# A nanobody against PqqD, substitution by substitution

The starting design was a nanobody (VHH) modelled against coenzyme PQQ synthesis protein D (PqqD) from Bacillota. Nothing was measured: all structures and outcomes here are computed predictions.

Target sequence: MKIKNGFAKRKIADSNIVVPVGRATNDFNGMITLNDSGSFFWDCLTHETTIDKVVEKVISEYDIDTETAKRDIEKFIKMLEDNNLLEK

Starting design: EVQLVESGGGVVQPGGSLRLSCAASGFTLSSYSMYWYRQAAGIERELIASIDKGGSLLYADSVKGRFTISRDNSENTMYLQMNSLRAEDTGLYYCVKATAYVGFGATVVHFDHWGQGTLVTVSS

The predicted pose of the binder on its target:
């Protein structure tokens, strides 16, 4: 799985903001704000990956257990799916 | 029906001031995130300022300190006070109604409705 092409992450007023660019502007009329955790998950999902690989990255960077990391990542992925932001 | 009507645009000298209005109908303005965008000729639309349901404000760095967004819930109207105007502020200014969907780690903002725009020209 990975995030669809055509989104740029920018920093505006100390916030991480994702906007569509190019052809994605036809498919997405809006923007996304990310907190620090969301920004980390976003970066992990910009290339083809799996939940297990993202969990490995999260537990290497944060002091949380595997089950908590997996639940958090699954919630983030669900948000992406609900907004048609994932390929596949 | 949802309508957004911008007004207050015009021609002004550099260093001058304008106040833009966005009159909303068909919905309660304070129940949504609201945005000001501008578009100069040949350039993509640019986020200028926003006010969310809770009253939190955001400004683009290019206008911070010069522009002030506000709203009057009794008039169902949003405002943009523009001071110390510069030639690069010239453009068509839009108000935008948005719905924010709070997710885990992210808030997804959908731009539901755009106004027609009001033209601001800053020239000597």
């Amino acid at each position: 799985m990975k995030i669809k092409n055509g989104f740029a992450k920018r920093k505006i007023a100390d916030s991480n903001i994702v906007v569509p660019v190019g052809r994605a502007t036809n498919d997405f009329n809006g923007m996304i704000t990310l907190n620090d955790s969301g920004s980390f998950f976003w970066d992990c999902l910009t290339h083809e990956t799996t939940i297990d690989k993202v969990v490995e990255k999260v537990i290497s960077e944060y002091d949380i257990d595997t089950e908590t990391a997996k639940r958090d990542i699954e919630k983030f992925i669900k948000m992406l799916e609900d907004n048609n932001l994932l390929e596949k | 029906e949802v309508q957004l009507v911008e007004s207050g645009g015009g021609v002004v000298q550099p260093g001058g001031s304008l106040r833009l209005s966005c009159a909303a109908s068909g919905f309660t303005l304070s129940s949504y995130s609201m945005y000001w965008y501008r578009q100069a000729a040949g350039i993509e639309r640019e986020l200028i300022a926003s006010i969310d349901k809770g009253g939190s404000l955001l400004y683009a760095d290019s206008v911070k300190g010069r522009f002030t967004i506000s709203r009057d819930n009794s008039e169902n109207t949003m405002y943009l006070q523009m001071n110390s105007l510069r030639a690069e502020d010239t453009g068509l200014y839009y108000c935008v109604k948005a719905t924010a969907y709070v997710g885990f780690g992210a808030t997804v903002v959908h731009f539901d409705h755009w106004g027609q725009g009001t033209l601001v020209t800053v020239s000597s």

Numbering is sequential along each chain, without an antibody scheme. The binder's CDR3 loop ran alongside a target strand, with Gly105, Thr107, Val109 and Phe111 forming backbone hydrogen bonds to the target's Asn35, Thr33, Met31 and Asn29, respectively. The binder's Phe104, Ala106 and Val108 rested against neighbouring helices, and its His110 hydrogen-bonded to target Asn83. Outside CDR3, binder Tyr35 touched target Met31, and binder Leu58 met target Ile12.

Each step altered the baseline, meaning the best design so far. Substitutions always refer to the binder.

## Step 1: F104L/T107Y

Under F104L/T107Y, predicted affinity fell sharply. Binder Phe104 had nestled among target Phe41, Asp72 and Lys75, while binder Thr107 paired with target Thr33. The variant could not be placed reliably, so its contacts are unknown. Losing either the aromatic ring or the strand-favouring threonine may have been responsible.

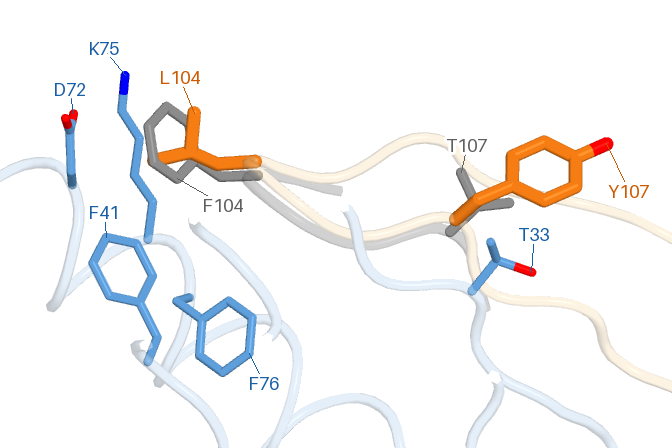
F104L/T107Y near target Thr33, Phe41, Asp72 and Lys75, with old side chains gray, new ones orange and target residues blue. The close-ups each come from a single predicted structure, whose polar contacts are dashed; the text goes by what most predictions agree on, which may be fewer bonds.

## Step 2: Y35W/V108I/V109S

With Y35W/V108I/V109S included, the binder was predicted to track the baseline closely, and the substitutions were not kept. Binder Trp35 and Ile108 inherited their predecessors' contacts. Ser109 stopped resting on target Met31 but retained the backbone bond, suggesting that the main chain mattered most there.

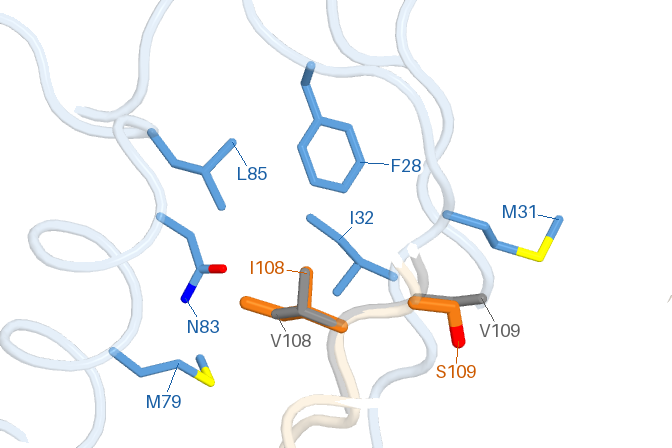
V108I/V109S with target Phe28, Met31, Ile32, Met79 and Asn83.

## Step 3: A106V/T107H/H110S/F111N

On this prediction, A106V/T107H/H110S/F111N made binding much weaker, and no dependable bound arrangement emerged. The replaced residues had engaged target Met79, Thr33, Asn83 and the stretch from Asn29 to Met31. With so much changed together, no single substitution could be blamed.

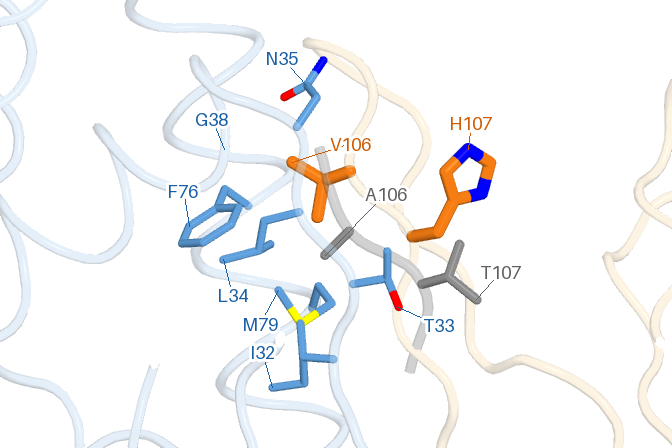
A106V/T107H with target Thr33, Leu34, Phe76 and Met79.

## Step 4: G105D/V108L

In the G105D/V108L variant, the modelled interaction was preserved, and the baseline stood. Binder Asp105 added a hydrogen bond to target Asn35 and touched target Gly38. However, binder Leu108 and Ala106 lost target Met79, and Phe104 lost target Phe41 and Asp72. Gains and losses may have cancelled.

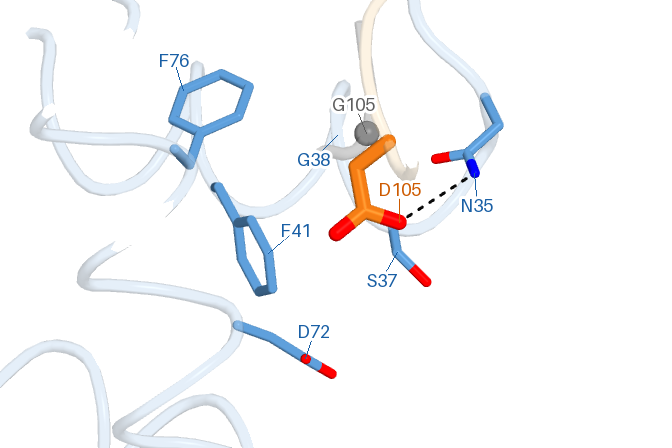
G105D with target Asn35, Ser37, Gly38 and Phe41.

## Step 5: L58I/G103F

For L58I/G103F, predicted affinity was essentially unaltered. Binder Ile58 only grazed target Ile12, where leucine had sat firmly, while Phe103 leaned on target Met79, which glycine had scarcely reached. One hydrophobic contact may have paid for the other. Neither substitution was retained.

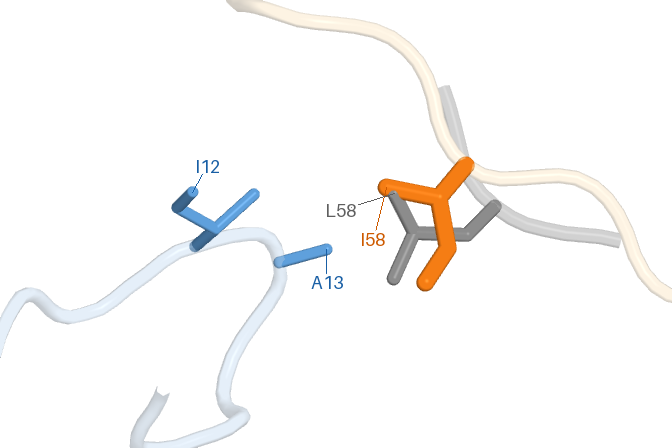
L58I with target Ile12 and Ala13.

## Step 6: G105L/A106W/H110S

As for G105L/A106W/H110S, the design ended up binding worse in the prediction. Binder Leu105 reached target Phe41 and Trp106 reached target Phe76, but Phe104 lost target Phe41 and Lys75, perhaps crowded out by its enlarged neighbours. Binder Ser110 also lacked histidine's bond to target Asn83.

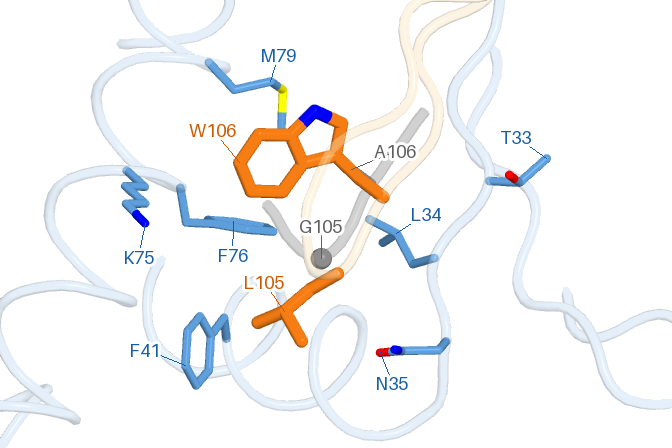
G105L/A106W with target Asn35, Phe41, Phe76 and Met79.

## Step 7: S31D/K53R/G54A/V109I

Under S31D/K53R/G54A/V109I, computed affinity hardly moved, and the starting design remained the baseline. Binder positions 31, 53 and 54 had no lasting contact before or after. Ile109, branched and hydrophobic like valine, met target Met31 in the same way.

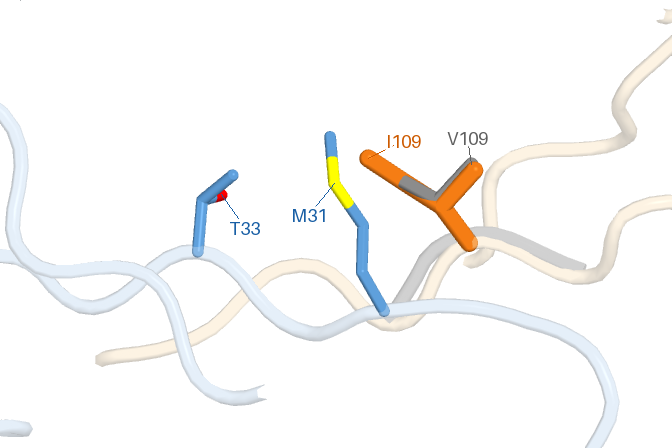
V109I with target Met31 and Thr33.

## Step 8: S56T/A98G/G103Y/V109I

With S56T/A98G/G103Y/V109I included, the design was predicted to outbind the baseline, and all four were carried forward. Binder Tyr103 lay against target Met79 and Asp82 and hydrogen-bonded to the latter, as suits a ring tipped with a hydroxyl. Elsewhere, binder Glu44 bonded to the backbone of target Gly22, and Phe104 reached target Ser37.

Binder positions 56 and 98 stayed clear of the target, and Ile109 kept valine's contacts. Tyrosine was thus the likeliest contributor, although it was not tested alone.

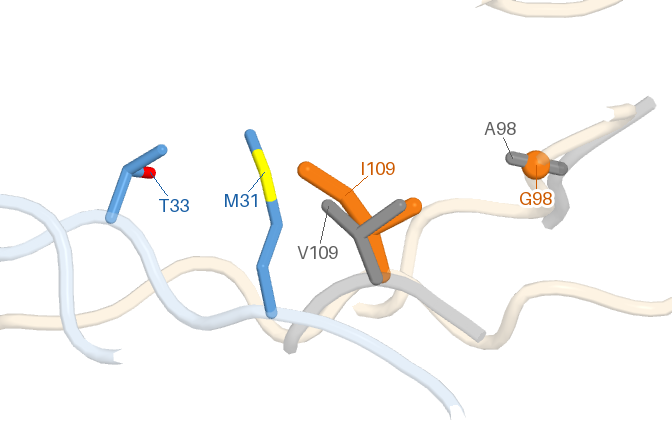
V109I/A98G with target Met31 and Thr33.

## Step 9: Y35W/G105Q/V108L

On this prediction, Y35W/G105Q/V108L made binding weaker. Binder Trp35 still touched target Met31 and Gln105 gained a bond to target Asn35, but Leu108 lost target Phe28. Binder Tyr103 also left target Asp82 to bond with target Asn83, an indirect change that may have contributed.

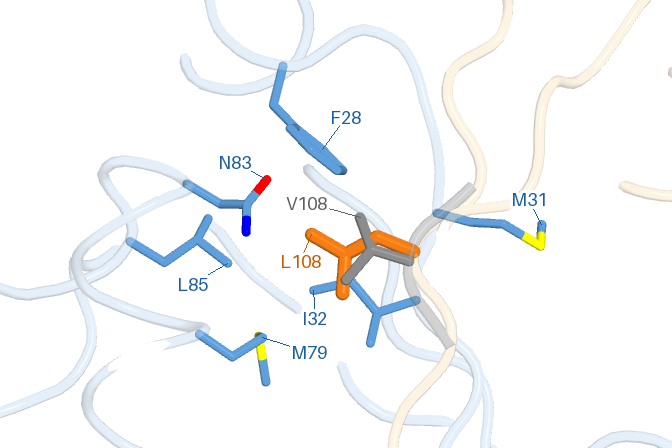
V108L with target Phe28, Ile32, Met79 and Asn83.

## Step 10: Y35I/V102P

In the Y35I/V102P variant, the modelled interaction was strengthened, and both substitutions joined the baseline. Binder Ile35 gave up tyrosine's contact with target Met31, position 102 stayed off the target, and Leu58 gained target Ile17. These contacts do not readily explain the improvement. Proline restricts the backbone and might have steadied CDR3.

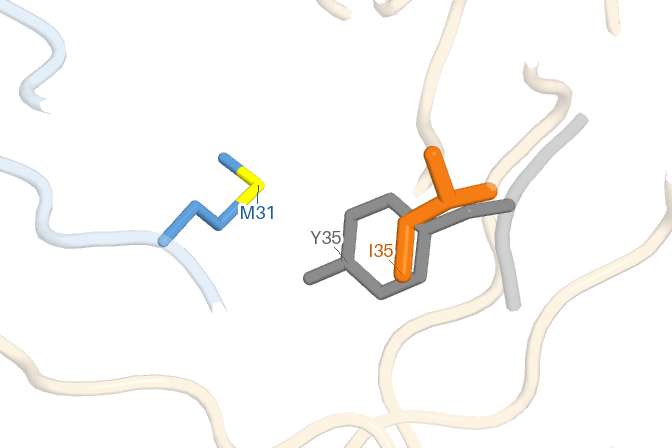
Y35I with target Met31.

## Step 11: I35Y/F104L/A106G/D112E

For I35Y/F104L/A106G/D112E, predicted affinity was compromised. Binder Leu104 kept target Asp72 and Lys75 but lost Ser37 and Phe41, while Gly106 lacked the methyl group that had met target Met79. This thinner hydrophobic cover plausibly explains the decline. Binder Tyr35 regained target Met31, and position 112 remained out of contact.

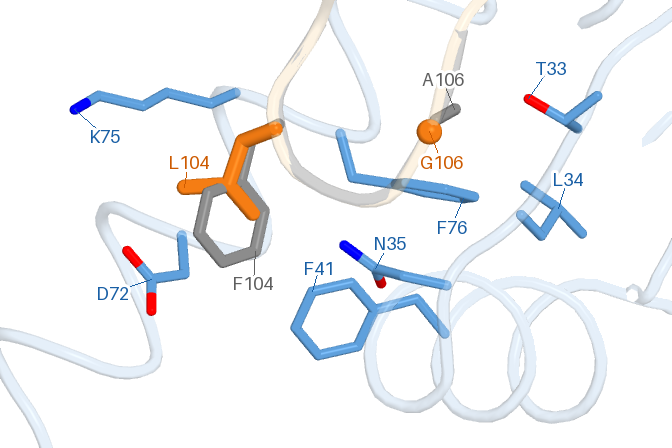
F104L/A106G with target Asn35, Phe41, Asp72 and Lys75.

## Step 12: T56S/Y101R/Y103F/H110N

As for T56S/Y101R/Y103F/H110N, the design was expected to bind worse. Without the hydroxyl, binder Phe103 kept target Met79 but lost Asp82, a plausible cause. Binder Arg101 gained a hydrogen bond to target Asn83 as position 110 lost its own, and Ser56 made no stable contact.

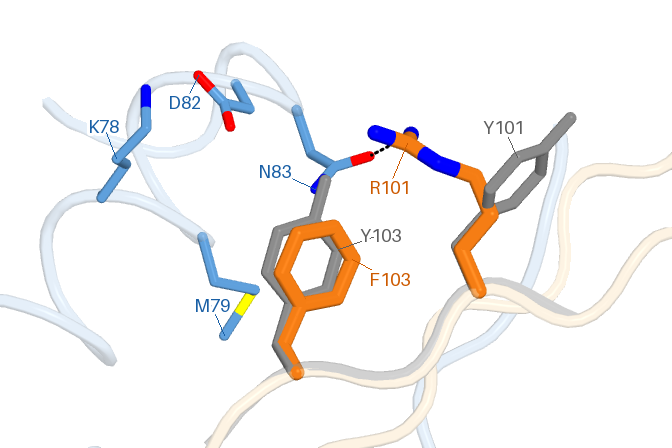
Y103F/Y101R with target Lys78, Met79, Asp82 and Asn83.

## Step 13: L29I/Y101V/H110D

Under L29I/Y101V/H110D, predicted affinity moved upward, giving a new baseline. Binder positions 29 and 101 stayed off the target, and Asp110 lost histidine's bond to target Asn83.

The framework contacts also shifted. Binder Glu44 traded its bond to target Gly22 for packing against Gly22 and Arg23, and Arg45 bonded to the backbone of target Thr25. Binder Leu47 and Leu58 released target Met31 and Ile17, respectively. A better overall seating is possible, but the substituted residues' contacts offer no explanation.

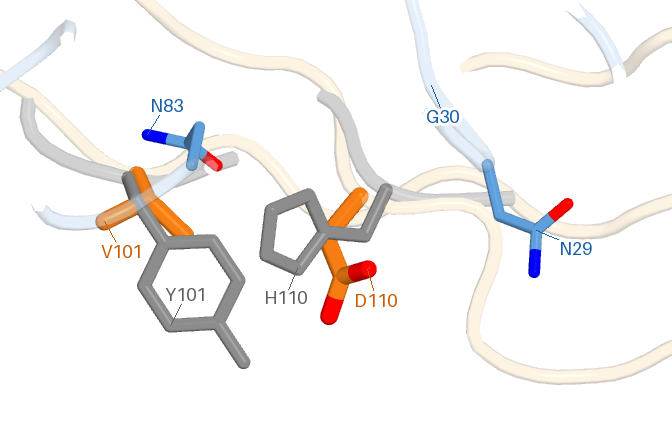
H110D/Y101V with target Asn29, Gly30 and Asn83.

## Step 14: L58Y/Y59D/F104R/A106R

With L58Y/Y59D/F104R/A106R included, the binder was predicted to underperform the baseline. Binder Tyr58 spread onto target Ile17 and Val19, while Asp59 and Arg106 formed salt bridges with target Arg10 and Asp72, respectively. Yet binder Arg104 kept none of phenylalanine's contacts, and Tyr103 no longer lay against target Asp82. The new charge pairs apparently could not compensate, perhaps because charges are costly to remove from water.

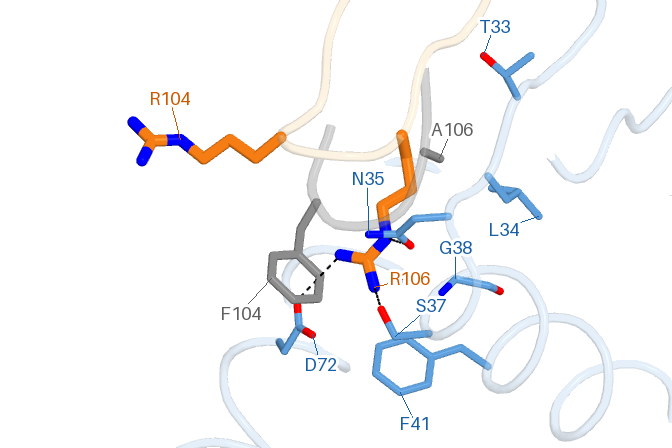
A106R/F104R with target Leu34, Asn35, Ser37, Phe41 and Asp72.

## Step 15: T107Y/F111N

On this prediction, T107Y/F111N made binding far weaker, leaving no trustworthy complex to inspect. Both original residues had made backbone bonds to the target, and binder Phe111 had covered target Asn29, Gly30 and Met31. Their side chains may have helped hold that pairing in place.

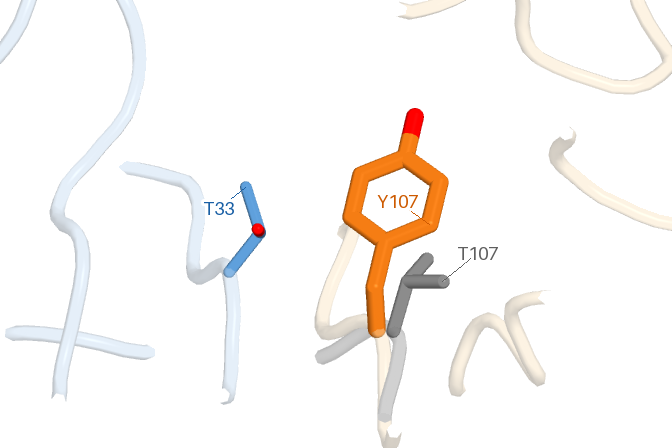
T107Y with target Thr33.

## Step 16: S50D/L58N/Y103I

In the S50D/L58N/Y103I variant, the modelled interaction was greatly weakened. Binder Asp50 brought a charge against the target's nonpolar Met31, Asn58 moved from target Ile12 to Ile17, and Ile103 lost target Asp82. Binder Ala106 and Val108 also parted from target Met79 and Asn83, respectively. Several costs probably added up.

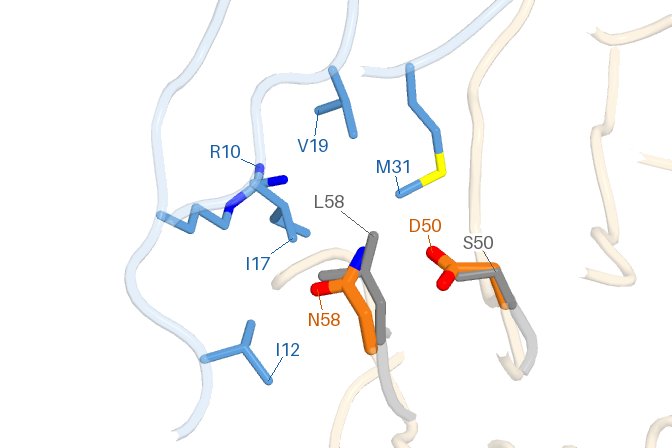
L58N/S50D with target Ile12, Ile17, Val19 and Met31.

## Step 17: L57Y/A106S/V108T/F111Y

For L57Y/A106S/V108T/F111Y, predicted affinity was severely compromised, and the binder's placement became uncertain. Each substitution introduced a hydroxyl. Binder Leu57 had only brushed target Ile12, but the other residues had together covered target Phe28, Met31 and Met79, nonpolar surfaces where a hydroxyl might find no partner.

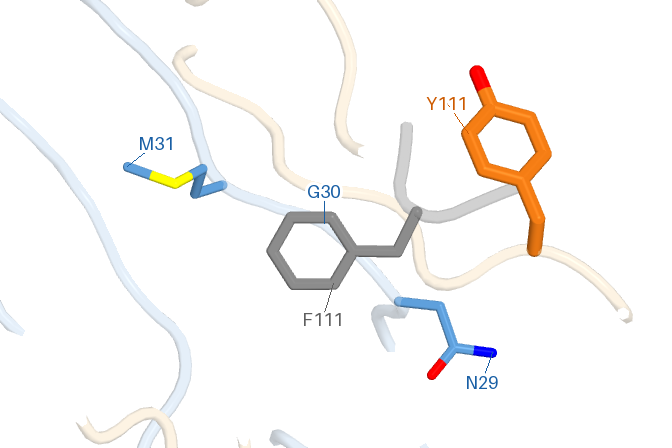
F111Y, with the variant laid onto the earlier design's pose, beside target Asn29, Gly30 and Met31.

## Step 18: L58E/T107A/V108M

As for L58E/T107A/V108M, the design ended up binding much worse in the prediction. Binder Glu58 scarcely reached target Ile12, and Met108 exchanged target Met79 for Gly30. Binder Ala107 kept its backbone bond to target Thr33, but Glu44 and Arg45 lost contacts. These losses apparently outweighed new bonds from binder Phe111 and Trp114 to target Asn29.

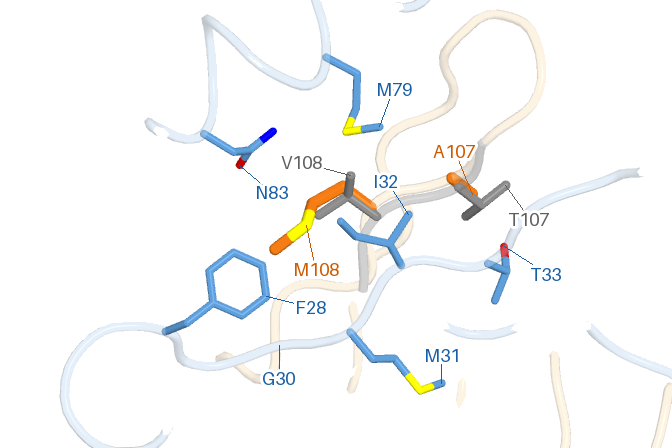
V108M/T107A with target Phe28, Gly30, Thr33, Met79 and Asn83.

## The final design

The best design came from step 13 and was predicted to bind far better than the start, with a confidently modelled interface. It carried L29I/Y35I/S56T/A98G/Y101V/V102P/G103Y/V109I/H110D, accumulated in steps 8, 10 and 13.

Final design: EVQLVESGGGVVQPGGSLRLSCAASGFTISSYSMIWYRQAAGIERELIASIDKGGTLLYADSVKGRFTISRDNSENTMYLQMNSLRAEDTGLYYCVKGTAVPYFGATVIDFDHWGQGTLVTVSS

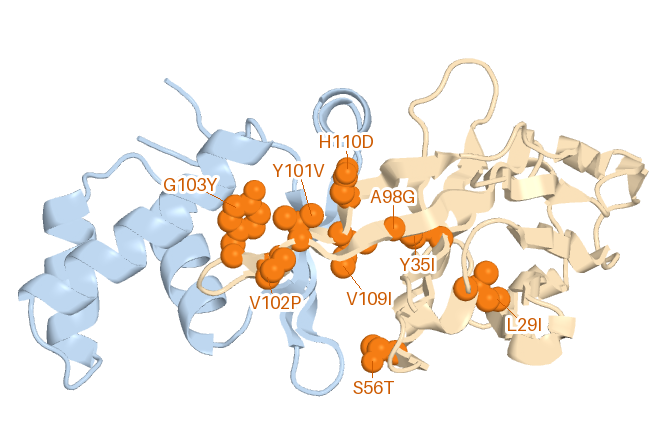
The final complex, with the target pale blue, the binder pale orange and side chains that differ from the start as orange spheres.

## What this target wants

The predictions favoured a CDR3 that paired its backbone with the target from Asn29 to Asn35, through binder positions 105, 107, 109 and 111. Every variant replacing Thr107 or Phe111 fared far worse, whereas position 109 accepted valine, isoleucine or serine. No variant replacing Gly105 improved. Because substitutions always came in groups, these individual preferences are inferences.

Against the helices, the predictions favoured binder Tyr103 reaching target Met79 and Asp82, an aromatic Phe104 beside target Phe41, a small Ala106, and a branched hydrophobic residue such as valine or isoleucine at 108. Outside CDR3, the best model placed binder Leu58 on target Ile12, Glu44 and Arg45 along the target from Gly22 to Asn29, and Asp61 in a salt bridge with target Arg10, although binder Lys64 put a like charge nearby.

The predictions disfavoured designs that removed the ring at binder position 104, resized Ala106, or put polar groups at 58, 108 or 111. New contacts, even salt bridges, brought no predicted gain when they came at the expense of binder Tyr103 or Phe104.